# Nanobody variants against a Uma2 family endonuclease

The site on this Chloroflexota Uma2 family endonuclease posed a problem of mixed chemistry: charged side chains and exposed backbone needed polar partners, while the nonpolar patches between them needed close packing. All structures and outcomes described here were predicted by modelling, and none was checked by experiment.

Target sequence: MVTLARSTVARPDARPGQSSPERLLVGRLRLDLSAFGIDPTAPDFAERFFKMANDNEPYTFEYSGNGELIVMPPAGWESNIGENETNADLAIWRRENGGYACSQNVQFQLPSGAVYIPDAAWITQERYDALRTGEYASTISGAPDFVVEVRSRTDRLAAGLAKMEEWMDGGSRLGWYINPYERRVHVFRAGREIEVLDDPETLTGEDVLPGFVLEVRRLVFARYDELNDNGD

Starting nanobody: EVQLVESGGGLVQPGGSLRLSCTASGMDSIGSVMGWYRQAPGNQRELAATIGSFGSTNYADSVKGRFTISRDKNTVYLQMNSLKPEDTAVYYCHLAASSYGSGYTFYWGQGTQVTVSS

Backbone model:
């Protein structure tokens, strides 16, 4: 007899337990593995983590500084709006200014052992040259010089800000946490307090990315507004 | 040259408290993680607690709820409460500072003895 009918256990959850908006954490699974004795600072951890992630496509995986394994299904199309616009402009800027611009599939390992994948990132030409000529490693050591995270509909604000703090503690010089749902950006600068911008017209790369400007209101926030009933 | 200056160790009875401090001098901190690792005789050095310049913290499970790490610029403090004999170890101040090359540089203090005995 079909034991798939016994897997009907999966079916009862689909209807009576349908989650509320506050329970939309279903799209991202956070497993607290801190009690299992994992040492993410072990010399081969990043390589083993990369291999595990590759063996489990199409999911992506992150490991937080607090020992959480974060499992993410393929990105939702909404969150890609901000990521794609940012990465497009960054790639154009890089062509004239150098360095390495990377996006949603490049792993970085922080001094804490955390393994994260930024929505957009840039590293200096010097770091890129070192990667090209050094021993091959699939994971980049140390946080990117510039990092961007775009809040998804289901992300908790506190979790996103905590991830940005880990980026900055790992060596990022400039970071943007872009929250299109509130039209807000948290700007992180090495050695400075966090600045909160309400509905900014632009974001600038400052001294880290001289001449880089993202028209965040037009290219990102306006696109998210098109998703709402409020067409006003 | 980067130097780490530690203080605050000593002998305490079980249930007691100690406060460790460590100051890093001689570095420009763009991004850094500071804290303590500890080593009991015959064991490997293990994490106790760390804190980043933006405030992200990491605690070993064995000290969660009893130890509190805090940081003021290049000085880090570890408040150790409800001490147990198992906390007896040499506590080494640790600094991980990012560099512009690929990776980061680690620095270690000379160590401070903490002894918890009944």
């Amino acid at each position: 007899m079909v034991t798939l009918a016994r897997s009907t256990v999966a079916r009862p959850d689909a209807r009576p337990g349908q989650s509320s908006p506050e329970r939309l954490l279903v799209g991202r699974l956070r497993l607290d593995l801190s009690a299992f004795g994992i040492d993410p600072t072990a010399p081969d951890f990043a390589e083993r983590f990369f291999k595990m992630a590759n063996d489990n496509e199409p999911y992506t995986f992150e490991y937080s500084g607090n020992g959480e394994l974060i499992v993410m299904p393929p990105a939702g199309w909404e969150s890609n709006i901000g990521e794609n616009e940012t990465n497009a402009d960054l790639a154009i800027w890089r062509r004239e200014n150098g360095g390495y611009a990377c996006s949603q599939n490049v792993q970085f390992q922080l001094p804490s052992g955390a393994v994260y994948i930024p929505d957009a990132a840039w590293i200096t030409q010097e770091r890129y040259d070192a990667l090209r000529t050094g021993e091959y490693a699939s994971t980049i050591s140390g946080a990117p010089d510039f990092v961007v995270e775009v809040r998804s509909r289901t992300d908790r604000l506190a979790a996103g800000l905590a991830k940005m703090e880990e980026w900055m503690d790992g060596g990022s010089r400039l970071g943007w946490y872009i929250n299109p749902y509130e039209r807000r950006v948290h700007v992180f600068r090495a050695g400075r307090e966090i600045e909160v911008l309400d509905d900014p017209e632009t974001l600038t790369g400052e001294d880290v990315l001289p001449g880089f400007v993202l028209e965040v209101r037009r290219l990102v926030f306006a696109r998210y507004d098109e998703l709402n009933d409020n067409g006003d | 040259e980067v130097q780490l200056v530690e203080s605050g160790g000593g002998l305490v009875q079980p249930g007691g408290s100690l406060r460790l401090s460590c100051t890093a001098s001689g570095m420009d901190s763009i991004g850094s993680v500071m804290g303590w690792y500890r080593q009991a005789p015959g064991n490997q050095r293990e994490l106790a607690a760390t804190i980043g310049s933006f405030g992200s913290t990491n605690y070993a499970d064995s000290v969660k709820g009893r130890f509190t790490i805090s940081r003021d610029k290049n000085t880090v403090y570890l408040q150790m409460n409800s001490l147990k004999p198992e906390d007896t170890a040499v506590y080494y101040c640790h600094l991980a500072a990012s560099s512009y090359g690929s990776g980061y540089t680690f620095y270690w203090g000379q160590g401070t003895q903490v002894t918890v005995s009944s």

Numbering runs sequentially along each chain, not by an antibody scheme. Initially, binder Ser32, Ser53, Phe54 and Ser56 hydrogen-bonded to target Asp169, while CDR3 lay against target Pro111 and Arg173. Each variant was built on and compared with the baseline, the best design up to that point.

## Around target Asp169 and Pro111

Alanine in place of Thr57 (CDR2), with aspartate in place of Tyr104 (CDR3), was disfavored by the calculation. Thr57 had only grazed target Asn66, whereas Tyr104 had covered target Leu110, Pro111 and Gly142. The variant could not be placed reliably. A carboxylate may suit that nonpolar patch poorly, but the edits were not separated.

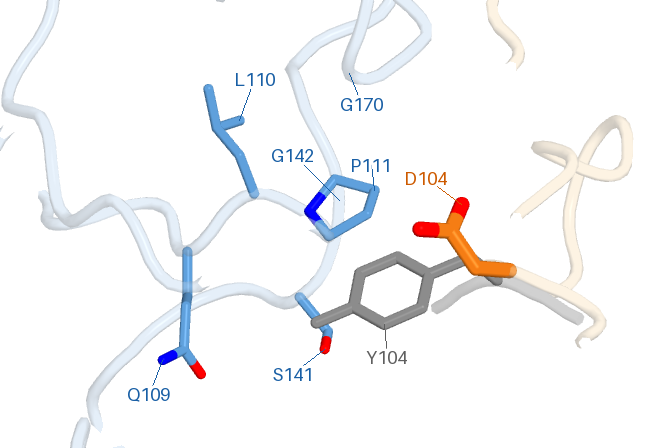
Aspartate in place of Tyr104, overlaid on the earlier pose near target Leu110, Pro111 and Gly142, with the old side chain gray, the new one orange and target residues blue. The close-ups each come from a single predicted structure, whose polar contacts are dashed; the text goes by what most predictions agree on, which may be fewer bonds.

With lysine in place of Ser32 (CDR1) and serine in place of Phe54 (CDR2), the modelled interaction got weaker and its geometry became uncertain. Both original residues had bonded to target Asp169 through their backbones, and Phe54 had rested against target Glu165, Met168, Phe188 and Ala190. Lost ring packing or crowding by lysine could have been responsible.

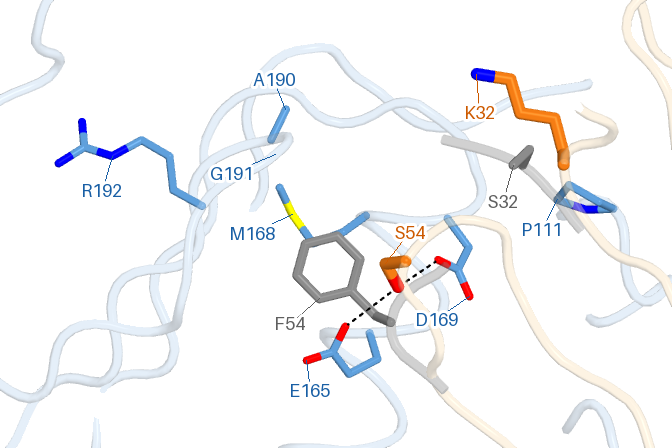
Serine in place of Phe54 and lysine in place of Ser32, near target Glu165, Met168 and Asp169.

Tyrosine in place of Phe54, with methionine in place of Tyr100 (CDR3), was expected to give a stronger binder and became the baseline. Tyr54 kept most of the ring's contacts and added a hydrogen bond to the backbone of target Arg192. The pose shifted: position 100 moved from target Arg173 to Arg127, and binder Val33 met target Pro111 and Ser112.

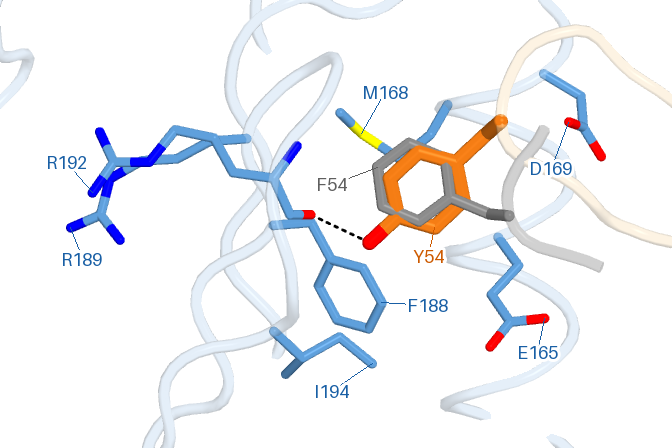
Tyrosine in place of Phe54, among target Met168, Asp169, Phe188 and Arg192.

Phenylalanine in place of Tyr54, a reversal of that edit alone, weakened the modelled interaction. The ring still lay against target Met168 and Phe188, but the bond to target Arg192 disappeared, along with some contacts elsewhere. This suggested that the hydroxyl helped, and Tyr54 stayed.

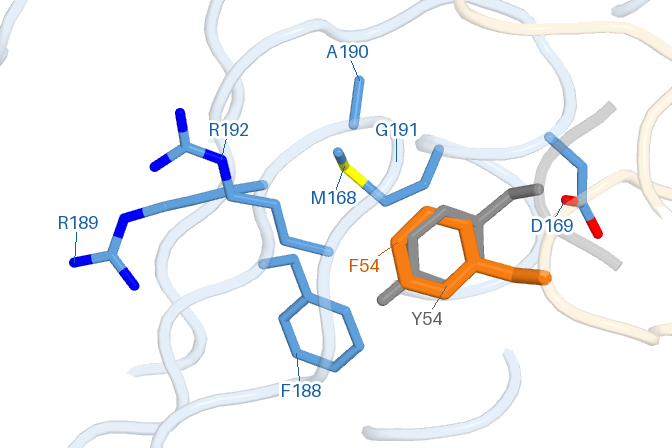
Phenylalanine in place of Tyr54, near target Met168, Phe188 and Arg192.

Asparagine in place of Gly31 (CDR1), with proline in place of Gly52 (CDR2), was strongly disfavored in the calculation. Both glycines had skimmed target Asp169, and no dependable pose remained. Added bulk or a restricted backbone may have disturbed the neighboring hydrogen bonds.

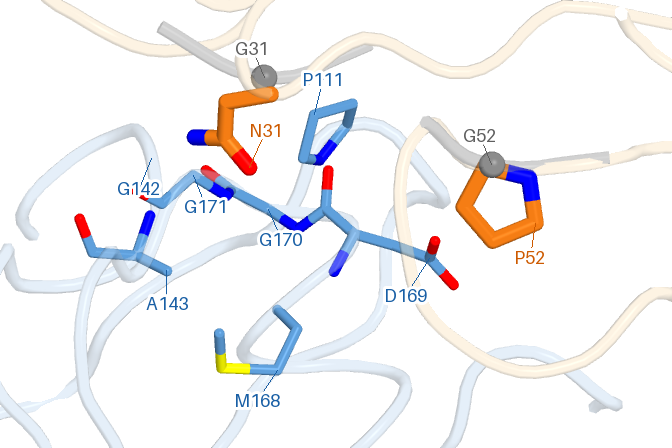
Asparagine in place of Gly31 and proline in place of Gly52, overlaid on the earlier pose near target Asp169 and Gly170.

A variant with aspartate in place of Ser56 (CDR2), serine in place of Tyr104 and asparagine in place of Phe106 (CDR3) was expected to be a much weaker binder. Ser56 had bonded to target Asp169, Tyr104 to the backbone of target Gln109 and Leu110, and Phe106 had leaned on target Thr41. The new pose was unreliable; repulsion between aspartates and the removal of both rings were plausible causes.

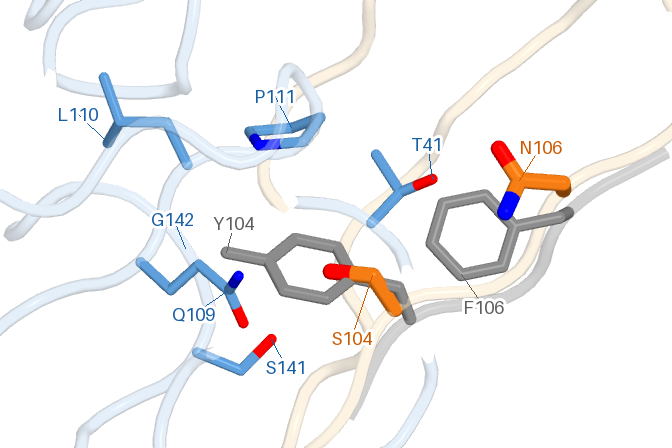
Serine in place of Tyr104 and asparagine in place of Phe106, near target Thr41, Leu110 and Pro111.

## The CDR3 loop

Valine in place of Ser102 made the modelled interaction much weaker and left the pose unresolved. Serine had made only glancing contact with target Leu131, Glu135 and Ala137, so the contacts did not explain the loss. A branched side chain may have distorted the loop.

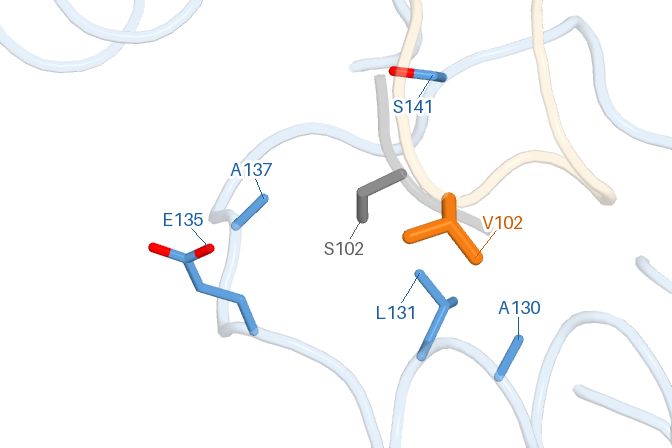
Valine in place of Ser102, near target Leu131, Glu135 and Ala137.

Asparagine in place of Gly52, proline in place of Ser98 and tyrosine in place of Gly101 were together heavily disfavored by the calculation. The original residues had sat loosely beside target Asp169, Pro111 and Ala130, respectively. Without a trustworthy pose, no single edit could be blamed.

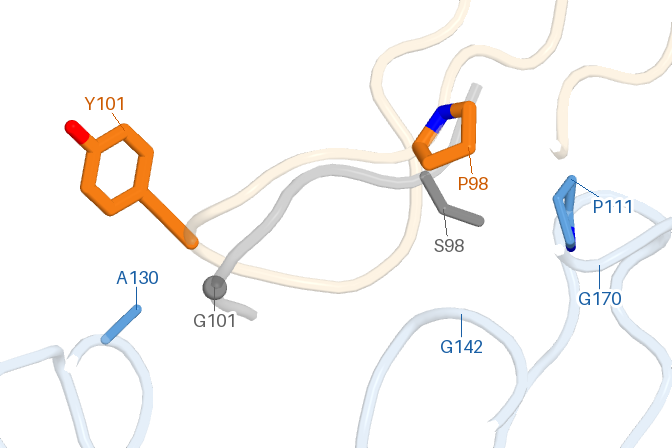
Tyrosine in place of Gly101 and proline in place of Ser98, overlaid on the earlier pose near target Pro111 and Ala130.

Tyrosine in place of Gly101, alone, was expected to give a much stronger binder and was carried forward. Where glycine had scarcely reached the target, the ring lay along a helix at target Glu126, Arg127 and Ala130, apparently covering unused surface. Binder Met100 also gained a backbone hydrogen bond to target Arg127. The preceding loss therefore probably involved Asn52 or Pro98.

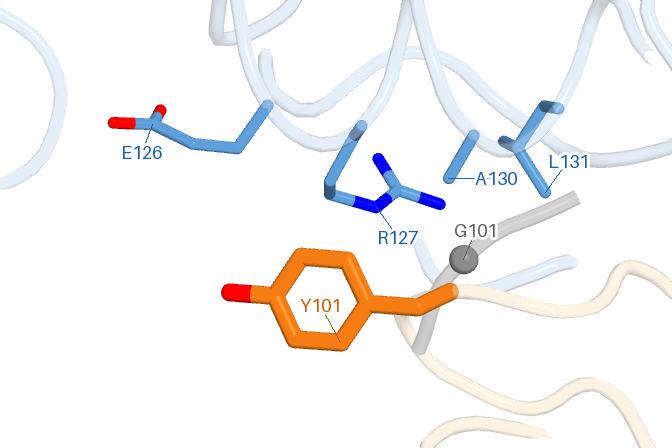
Tyrosine in place of Gly101, with the old binder overlaid on the new pose beside target Glu126, Arg127 and Ala130.

The calculation favored aspartate in place of Ser99, tyrosine in place of Met100 and threonine in place of Tyr104, and this variant became the baseline. Asp99 made no lasting contact, where serine had brushed target Arg127. Tyr100 kept methionine's contacts and added hydrogen bonds to target Thr124 and Asp145. Thr104 covered less surface than tyrosine but stayed against target Pro111, and its backbone bonded to target Ser141. The gain could not be assigned to one edit.

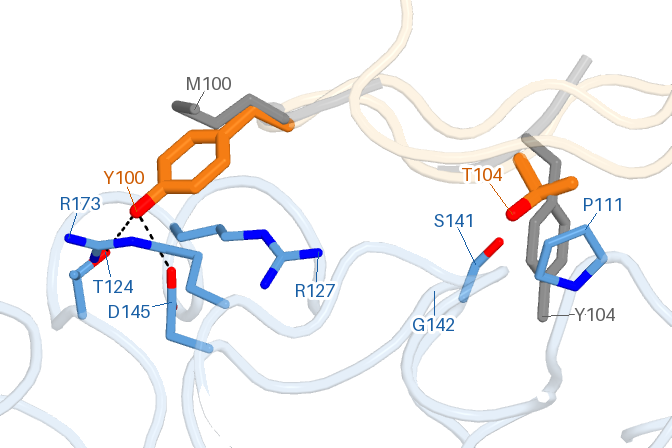
Threonine in place of Tyr104 and tyrosine in place of Met100, near target Pro111, Thr124, Ser141 and Asp145.

Arginine in place of Tyr101 left the modelled interaction essentially unchanged, and tyrosine was retained. Arginine still lay along target Glu126 and Ala130 and formed a salt bridge with the glutamate, but packing against target Arg127 was lost, as was binder Tyr100's contact with target Asp145. Either large side chain seemed able to cover this helix.

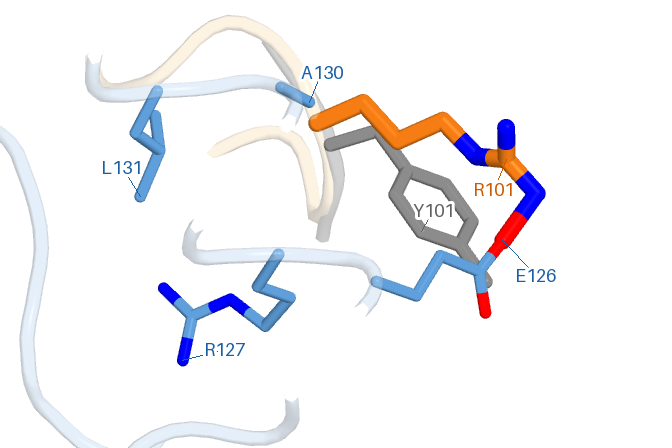
Arginine in place of Tyr101, beside target Glu126, Arg127 and Ala130.

Phenylalanine in place of Ser98 was expected to yield a weaker binder. The ring pressed against target Pro111, Gly170 and Gly171, where serine had made little contact. However, binder Ser32 lost its backbone bond to target Asp169, and binder Ile30 and Tyr54 lost some packing. The bulk probably displaced the adjacent loops.

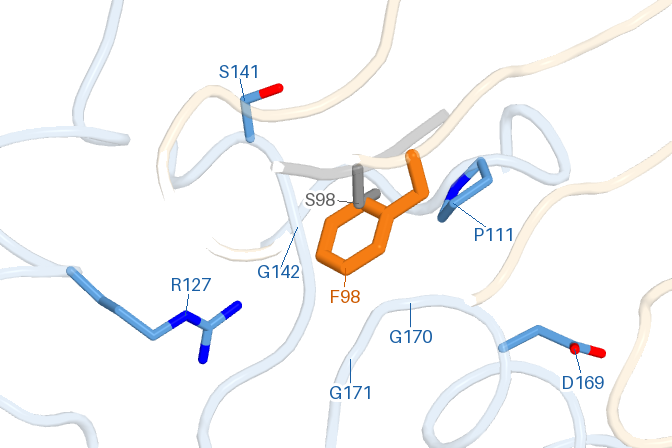
Phenylalanine in place of Ser98, near target Pro111, Asp169, Gly170 and Gly171.

## The aromatic positions of CDR2 and CDR3

With glutamate in place of Tyr54, isoleucine in place of Tyr100 and phenylalanine in place of Tyr101, the modelled interaction got far weaker and no credible pose emerged. The tyrosines had engaged both the Asp169 and Arg127 helices of the target. Glutamate beside acidic target Glu165 and Asp169 was a likely liability, though it was not tested alone.

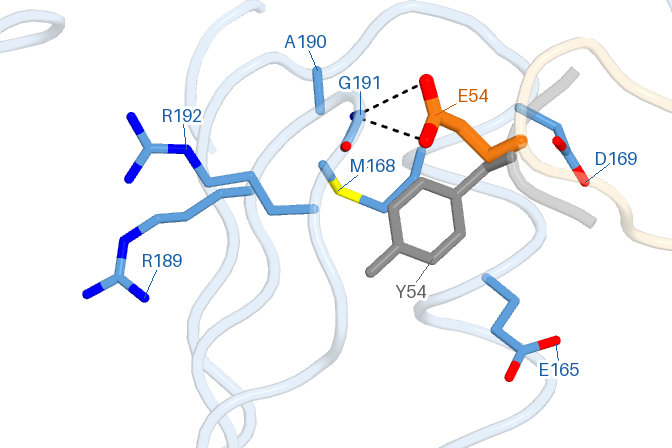
Glutamate in place of Tyr54, near target Glu165, Met168 and Asp169.

Phenylalanine in place of Tyr100, with leucine in place of Phe106, was neither favored nor disfavored by the calculation, so the baseline stood. Phe100 lost the bonds to target Thr124 and Asp145 but kept its packing and backbone bond with target Arg127. Leu106 took over the contact with target Thr41.

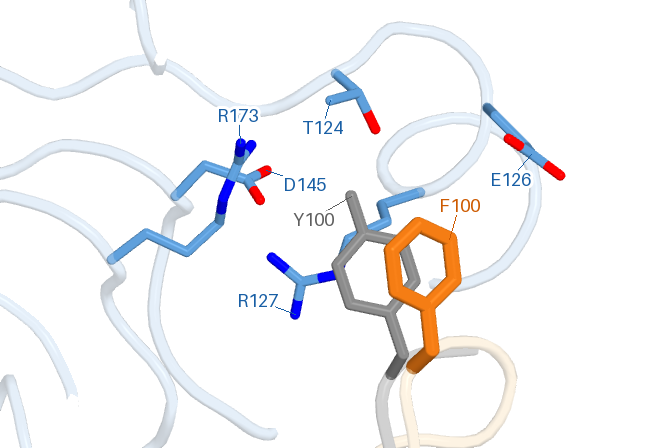
Phenylalanine in place of Tyr100, near target Thr124, Arg127 and Asp145.

Leucine in place of Tyr100 was expected to bind about as well as the baseline and was not adopted. It too held target Arg127 while losing target Thr124 and Asp145, suggesting that neither the ring nor its hydroxyl was essential.

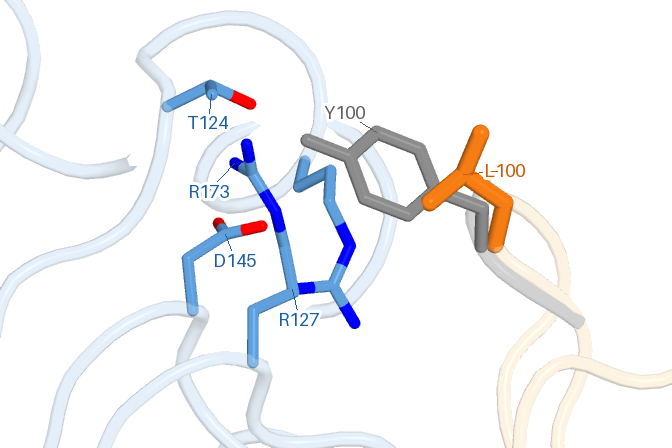
Leucine in place of Tyr100, near target Thr124, Arg127 and Asp145.

## The whole interface

The best design differed from the start by Tyr54, Asp99, Tyr101 and Thr104, position 100 having returned to tyrosine. Its interface was modelled with confidence, and it was expected to be a much stronger binder than the starting nanobody.

Final nanobody: EVQLVESGGGLVQPGGSLRLSCTASGMDSIGSVMGWYRQAPGNQRELAATIGSYGSTNYADSVKGRFTISRDKNTVYLQMNSLKPEDTAVYYCHLAASDYYSGTTFYWGQGTQVTVSS

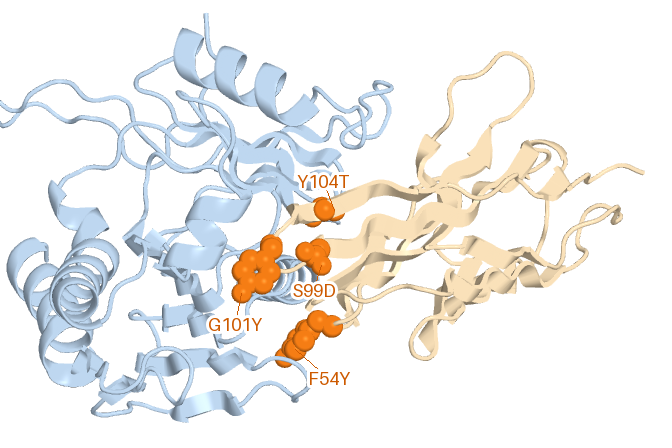
The final complex, with the target pale blue, the binder pale orange and side chains that differ from the start as orange spheres.

The predictions favored a binder that held both target helices. On one side, they favored tyrosine at position 54, reaching the backbone of target Arg192, with small neighbors hydrogen-bonding to target Asp169. On the other, they favored a large side chain at 101, tyrosine or arginine, while tyrosine, phenylalanine or leucine served at 100 against target Arg127. Threonine at 104 and phenylalanine or leucine at 106 were compatible with target Pro111 and Thr41, respectively. The calculations argued against bulk at 98 and valine at 102. Less certainly, because these edits came in combination, they also discouraged replacing Gly31 or Gly52 and placing acidic side chains beside target Asp169.